# Mutating a minibinder against a Pelagicoccus DUF4174 domain-containing protein

The target was a DUF4174 domain-containing protein from Pelagicoccus.

Target sequence: MFFASNTVWGQDSVQMGTQSHRLLAYVVSSEDEREALEATLESWEGELVDRDILLVSLGEIVLDTPYGISLSAEEKELWRTLWQLPLGESRFVLVGKDGGAKAFQRSGLDLPLFFELIDSMPMRIAEMKAKSPTANSH

Starting minibinder sequence: MLIILKSYQKGNEVVYTVRDEDDPDGDPKQFILDVEIEPGEELTEEEREEIFEENWSLISPFSQ

All structures and effects on binding described here were computed, and none was measured.

## Y8D+K10R+P61K

The mutant Y8D+K10R+P61K left predicted binding essentially unchanged from the starting design. On the binder's first strand, Tyr8 had packed against target Leu113 and hydrogen-bonded to target Glu116, whereas Asp8 made no stable contact. Arg10 preserved the positive charge of Lys10 and its salt bridge to target Asp110. In the binder's helix, Pro61 had rested on target Trp83 and Phe104, while Lys61 lay against target Gln84. The binder also shifted, and its Phe62 lost contact with target Ala101. The separate effects could not be distinguished, and the starting design was retained.

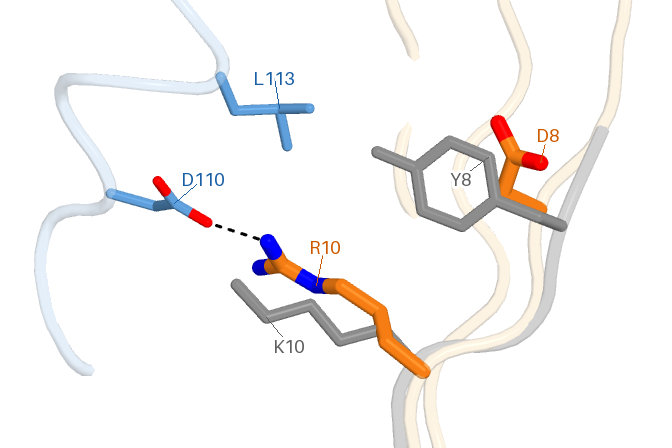
Binder mutations K10R and Y8D with target Asp110 and Leu113, showing old side chains in gray, new ones in orange and target residues in blue. Throughout, dashed lines are the polar contacts of just the one model drawn; the text counts only contacts that most of the models share.

## E13Y

Predicted binding was reduced by E13Y, on the binder's second strand. Glu13 had no consistent partner on the target, yet with a bulky aromatic residue in its place the binder could not be positioned reliably. The contacts did not explain this loss.

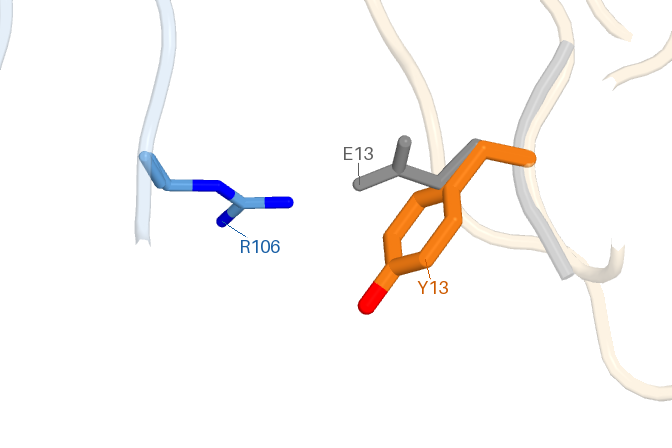
Binder mutation E13Y with target Arg106.

## K10E+T17W+G26Y

With K10E+T17W+G26Y, the modelled interface deteriorated, and no dependable binding arrangement emerged. Binder Lys10 had paired with target Asp110, which a glutamate would be expected to repel. Thr17 on the binder's second strand and Gly26 in a loop had only grazed target Leu117 and Pro122, respectively. Either the charge reversal or crowding by the new rings could have been responsible.

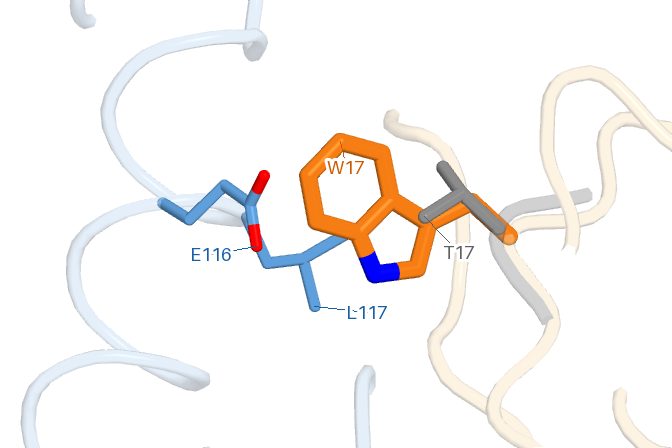
Binder mutation T17W with target Glu116 and Leu117.

## Y8L

Y8L made no appreciable difference to predicted binding. Leucine lacks tyrosine's ring and hydroxyl group, and binder Leu8 kept neither the packing on target Leu113 nor the hydrogen bond to target Glu116. Elsewhere, binder Gln30 gained a backbone hydrogen bond with target Phe104. The tyrosine's contacts therefore seemed dispensable, or at least replaceable. The mutation was not adopted.

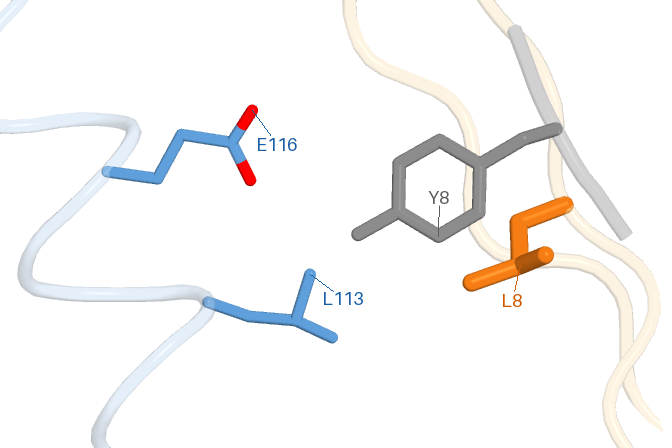
Binder mutation Y8L with target Leu113 and Glu116.

## T17F+Q30Y+F62M

The combination T17F+Q30Y+F62M greatly reduced predicted binding and left the binder's placement uncertain. Although binder Thr17 had been marginal to the interface, Gln30 on the third strand had paired its backbone with target Lys102, packed against target Ala103 and Leu117, and hydrogen-bonded to the backbone of target Leu113. Phe62 in the binder's helix had covered target residues Ala101 through Phe104. The added rings may have fitted poorly, or flexible methionine may have failed to replace a flat aromatic surface.

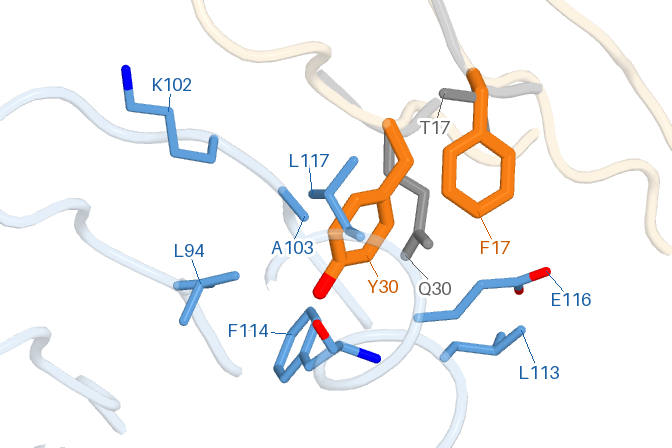
Binder mutations Q30Y and T17F with target residues including Lys102, Ala103, Leu113, Phe114 and Leu117.

## K6E

The modelled interface deteriorated sharply with K6E. Lys6, on the binder's first strand, had formed a salt bridge with target Glu116, and the mutant could not be placed with confidence. Reversing a charge both removes an attraction and introduces a repulsion, so this result argued against an acid here without establishing that the salt bridge itself was essential.

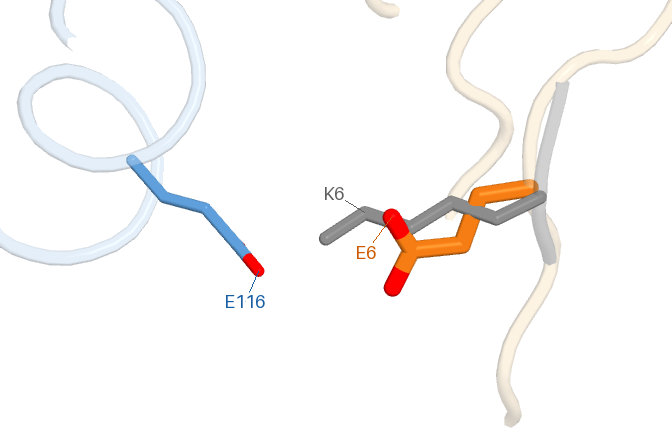
Binder mutation K6E with target Glu116.

## I59V

I59V improved predicted binding. The mutation shortened a side chain in the binder's helix by one carbon, but neither isoleucine nor valine made lasting contact with the target, so the contacts offered no explanation. This mutant replaced the starting design as the best design so far.

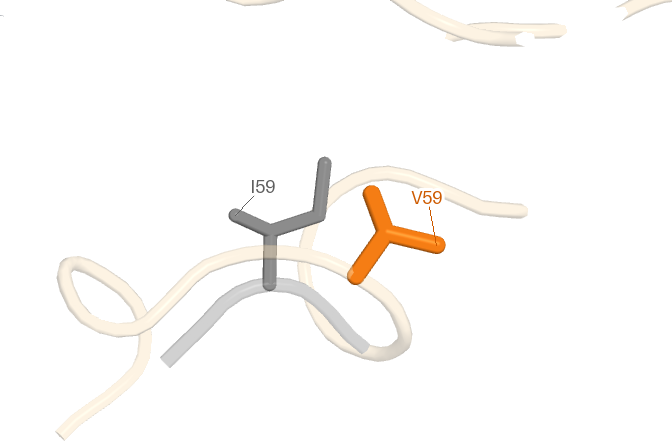
Binder mutation I59V, with no target residue near enough to be drawn.

## Y8K+D27N+K29H

Introduced into the I59V design, Y8K+D27N+K29H strongly reduced predicted binding and gave no reliable model of the complex. Binder Tyr8 had packed against and hydrogen-bonded to target Glu116. Asp27, in a binder loop, had formed a salt bridge with target Lys102 and packed against it and target Met121, while Lys29 on the binder's third strand also leaned on Lys102. Neutral asparagine cannot form a salt bridge, which was one plausible cause, but the other mutations could have contributed.

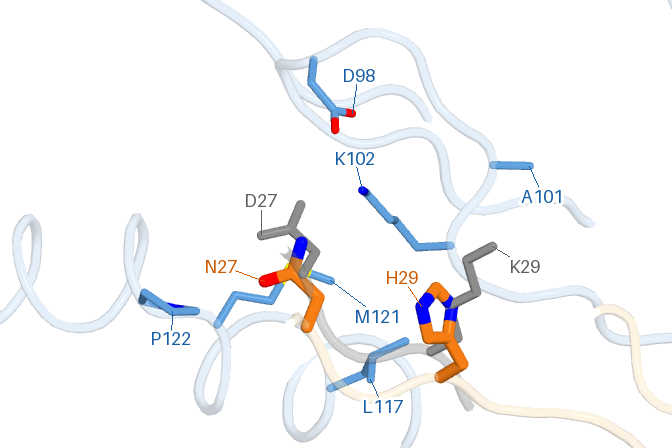
Binder mutations D27N and K29H with target residues including Asp98, Ala101, Lys102 and Met121.

## E53D

E53D, which shortened an acidic side chain in the binder's helix, reduced predicted binding. Neither residue consistently touched the target. The binder nevertheless moved, and its Tyr8 exchanged contacts with target Glu116 for packing on target Leu113. Since Y8L had tolerated losing the hydrogen bond to Glu116, this exchange was at best a partial explanation.

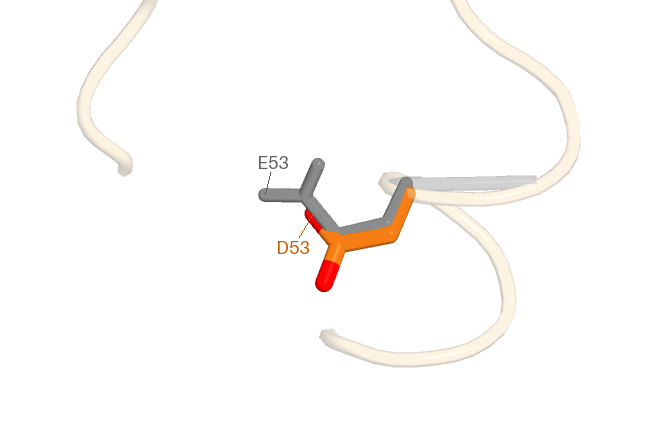
Binder mutation E53D, with no target residue close enough to show.

## V15A

The modelled interface deteriorated when V15A was introduced on the binder's second strand. Val15 had packed against target Leu113, which the smaller alanine scarcely reached. The binder shifted, its Tyr8 lost contact with target Glu116, and its Gln30 gained a backbone hydrogen bond with target Phe104. Valine's branched side chain probably supplied useful hydrophobic cover for the target leucine.

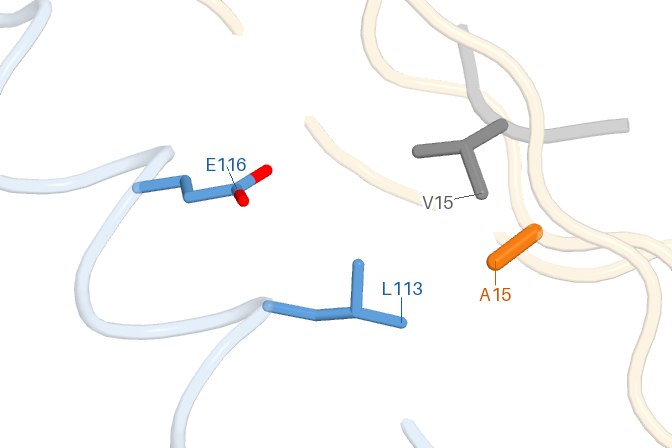
Binder mutation V15A with target Leu113 and Glu116.

## K10I

Predicted binding was greatly reduced by K10I. Isoleucine could not reproduce the salt bridge between binder Lys10 and target Asp110, and the binder no longer had a well-defined position. Because this mutation stood alone and added no negative charge, it suggested that simply losing the basic side chain was costly.

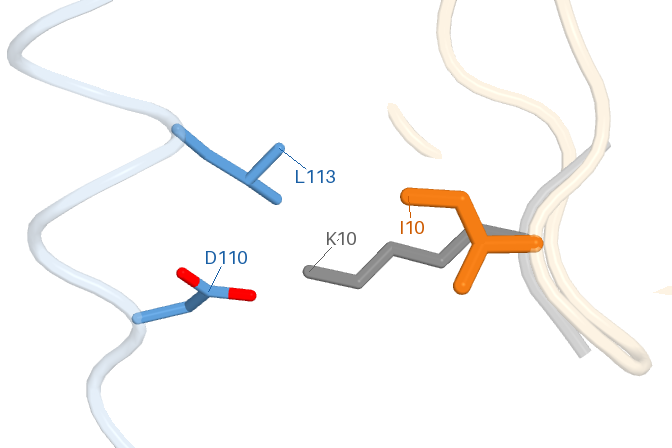
Binder mutation K10I with target Asp110 and Leu113.

## K29R

With K29R, on the binder's third strand, the modelled interface improved. Arg29 packed against target Lys102, just as Lys29 had. Arginine keeps the positive charge but ends in a broader, planar group that may have fitted better, although no new contact accounted for the gain. The best design so far now carried K29R+I59V.

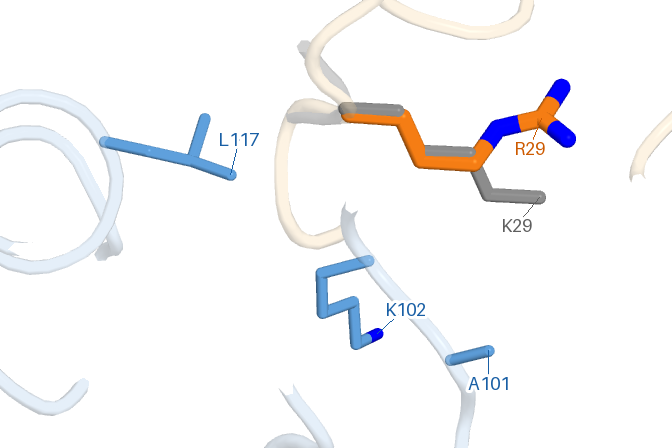
Binder mutation K29R with target Ala101, Lys102 and Leu117.

## T17S+G26A+F62Q

The mutant T17S+G26A+F62Q showed much reduced predicted binding and could not be docked convincingly. Binder Thr17 and Gly26 had only brushed the target, whereas binder Phe62 had packed along target residues Ala101 through Phe104. Exchanging that ring for a polar amide was the most obvious suspect, but the mutation was not tested alone.

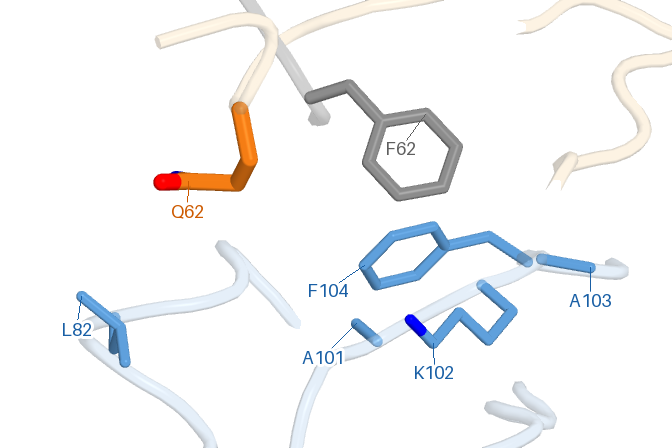
Binder mutation F62Q with target Leu82, Ala101, Lys102, Ala103 and Phe104.

## K10D+T17L+D27L

K10D+T17L+D27L caused the modelled interface to deteriorate severely, leaving the binder's orientation unresolved. Besides altering the peripheral Thr17, it removed the binder charges needed for two salt bridges, from Lys10 to target Asp110 and from Asp27 to target Lys102. The result agreed with the earlier sensitivity of position 10, which also made the contributions of the two leucines impossible to judge.

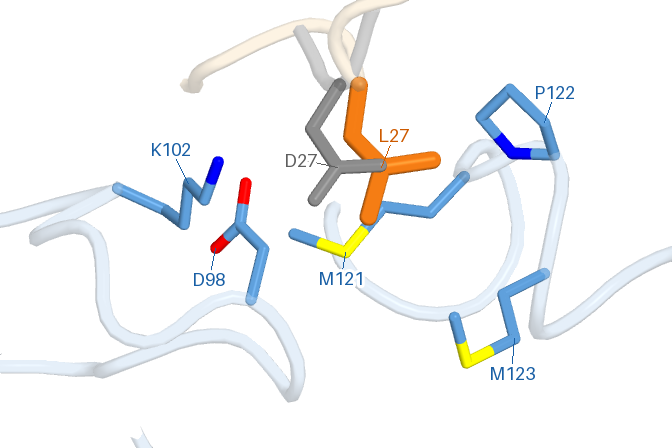
Binder mutation D27L with target Asp98, Lys102, Met121, Pro122 and Met123.

## Q64N

At the binder's C terminus, Q64N reduced predicted binding. The side chain remained an amide but became shorter. Neither version had a persistent target contact, so the cause was unclear, and glutamine was retained.

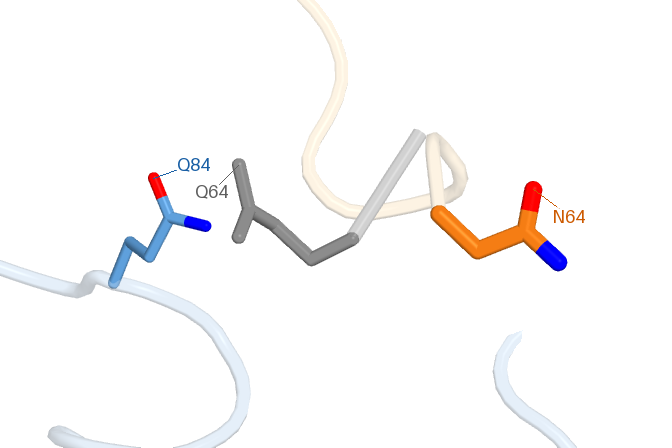
Binder mutation Q64N with target Gln84.

## V18S+Q30L+I51V

Predicted binding was greatly improved by V18S+Q30L+I51V. Binder positions 18, on the second strand, and 51, in the helix, made no stable target contact before or after mutation. On the third strand, Gln30 had paired its backbone with target Lys102, packed against target Leu113 and Leu117, and hydrogen-bonded to the Leu113 backbone. Leu30 lost that last bond but kept the other contacts, adding packing on target Ala103 and Phe114 and a backbone hydrogen bond with target Phe104.

The binder also settled into a different position. Its Glu13 gained a hydrogen bond to target Gln105, its Arg29 bonded to the backbone of target Ala101, and its Phe31 packed against target Phe104. Meanwhile, binder Lys6 and Tyr8 both lost their contacts with target Glu116.

A reasonable inference was that leucine suited this hydrophobic patch better than glutamine and allowed fuller pairing of the binder and target strands. No mutant isolated Q30L, however, so indirect effects of V18S or I51V remained possible. All three mutations were carried forward into the best design so far.

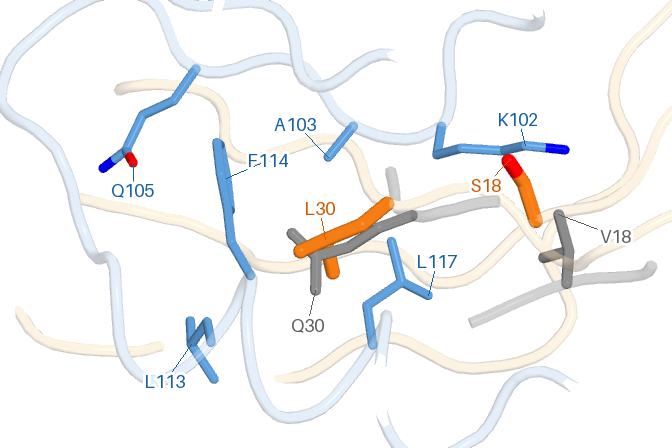
Binder mutations Q30L and V18S with target Lys102, Ala103, Gln105, Leu113, Phe114 and Leu117.

## D27Q

D27Q sharply reduced predicted binding, and no trustworthy bound arrangement was found. Binder Asp27 had lain near target Asp98, so a neutral residue might have relieved some repulsion. However, it had also packed against target Lys102 and Met121 and formed a salt bridge with the lysine. That attraction, perhaps together with the fit of the shorter side chain, appeared to outweigh the nearby like charge.

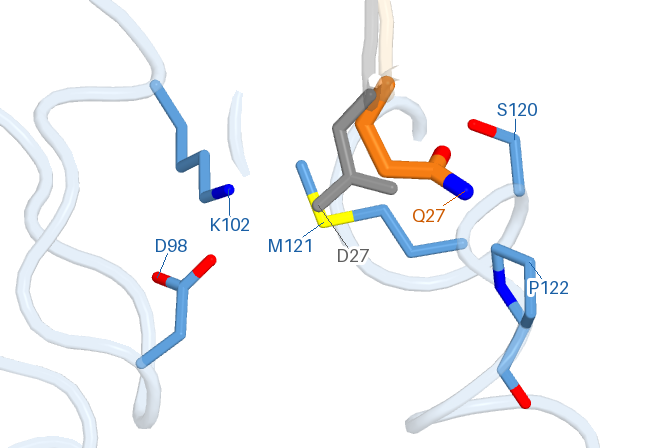
Binder mutation D27Q with target residues including Asp98, Lys102 and Met121.

## I3V

Predicted binding was about unchanged by I3V, on the binder's first strand. Both residues are branched, hydrophobic and well suited to strands, and neither engaged the target consistently. The best design so far kept isoleucine.

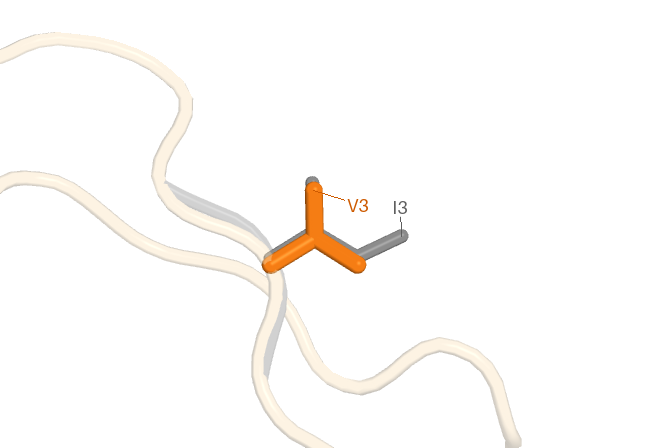
Binder mutation I3V, with no target residue near enough to appear.

## K10W

The modelled interface deteriorated greatly with K10W, and the binder's position became uncertain. Tryptophan offered a large aromatic surface but no positive charge to replace that of binder Lys10 opposite target Asp110. As with isoleucine, hydrophobic bulk apparently could not substitute for the salt bridge.

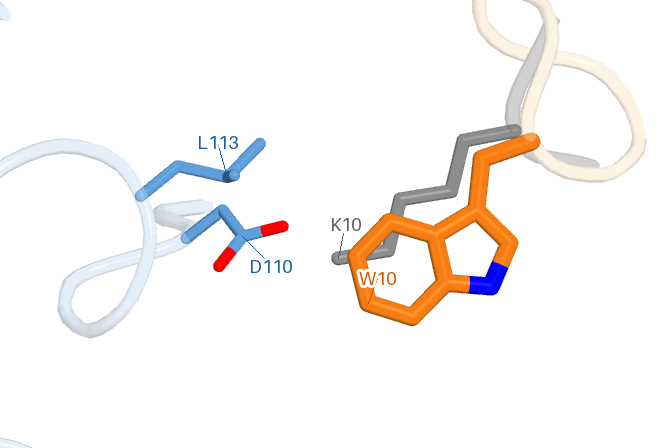
Binder mutation K10W with target Asp110 and Leu113.

## V18S+K29R+Q30L+I51V+I59V

The best design overall combined I59V, K29R and V18S+Q30L+I51V. Its predicted binding was greatly improved over that of the starting design, and its interface was modelled with confidence.

Final minibinder sequence: MLIILKSYQKGNEVVYTSRDEDDPDGDPRLFILDVEIEPGEELTEEEREEVFEENWSLVSPFSQ

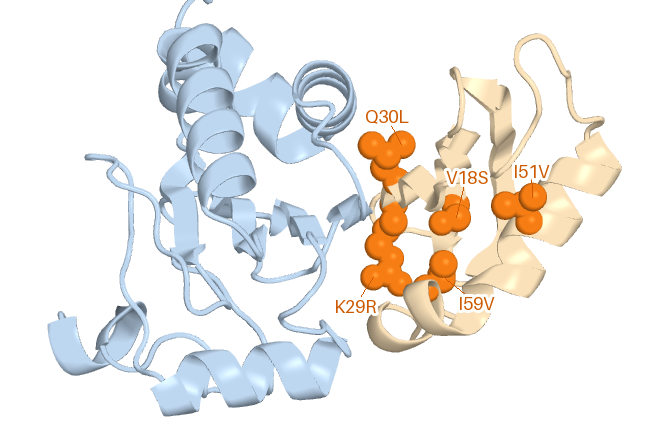
The whole final complex, with the target in pale blue, the binder in pale orange and side chains that differ from the start as orange spheres.

The predictions favored a binder whose third strand paired with the target's strand, through backbone hydrogen bonds from binder Leu30 to target Lys102 and Phe104 and from binder Ile32 to target Phe104. Hydrophobic side chains surrounded this pairing. Binder Leu30 met target Ala103, Leu113, Phe114 and Leu117, while binder Val15 and Ile32 also covered Leu113. Binder Phe31, Leu33, Leu58 and Phe62 gathered around target Phe104, and binder Pro61 and Phe62 lay against target Trp83. Several of these positions were never varied, so their importance was inferred from contacts alone.

Around this core, the predictions favored complementary charges, most clearly a basic residue at binder position 10 for target Asp110 and aspartate at binder position 27 for target Lys102. Arginine was preferred to lysine at binder position 29. Binder Glu13 hydrogen-bonded to target Gln105, and binder Asp34, which was not varied, formed a salt bridge with target Arg106. Contacts with target Glu116 appeared dispensable.

The binder changes to avoid, according to the predictions, were removing the charge at position 10 or 27, placing glutamate at position 6 or tyrosine at position 13, and shrinking Val15. Tyrosine at position 30 and replacements of Phe62 were also suspect, although they appeared only alongside other mutations. Even conservative changes without direct target contacts mattered, with the models preferring valine at binder position 59, glutamate at 53 and glutamine at 64.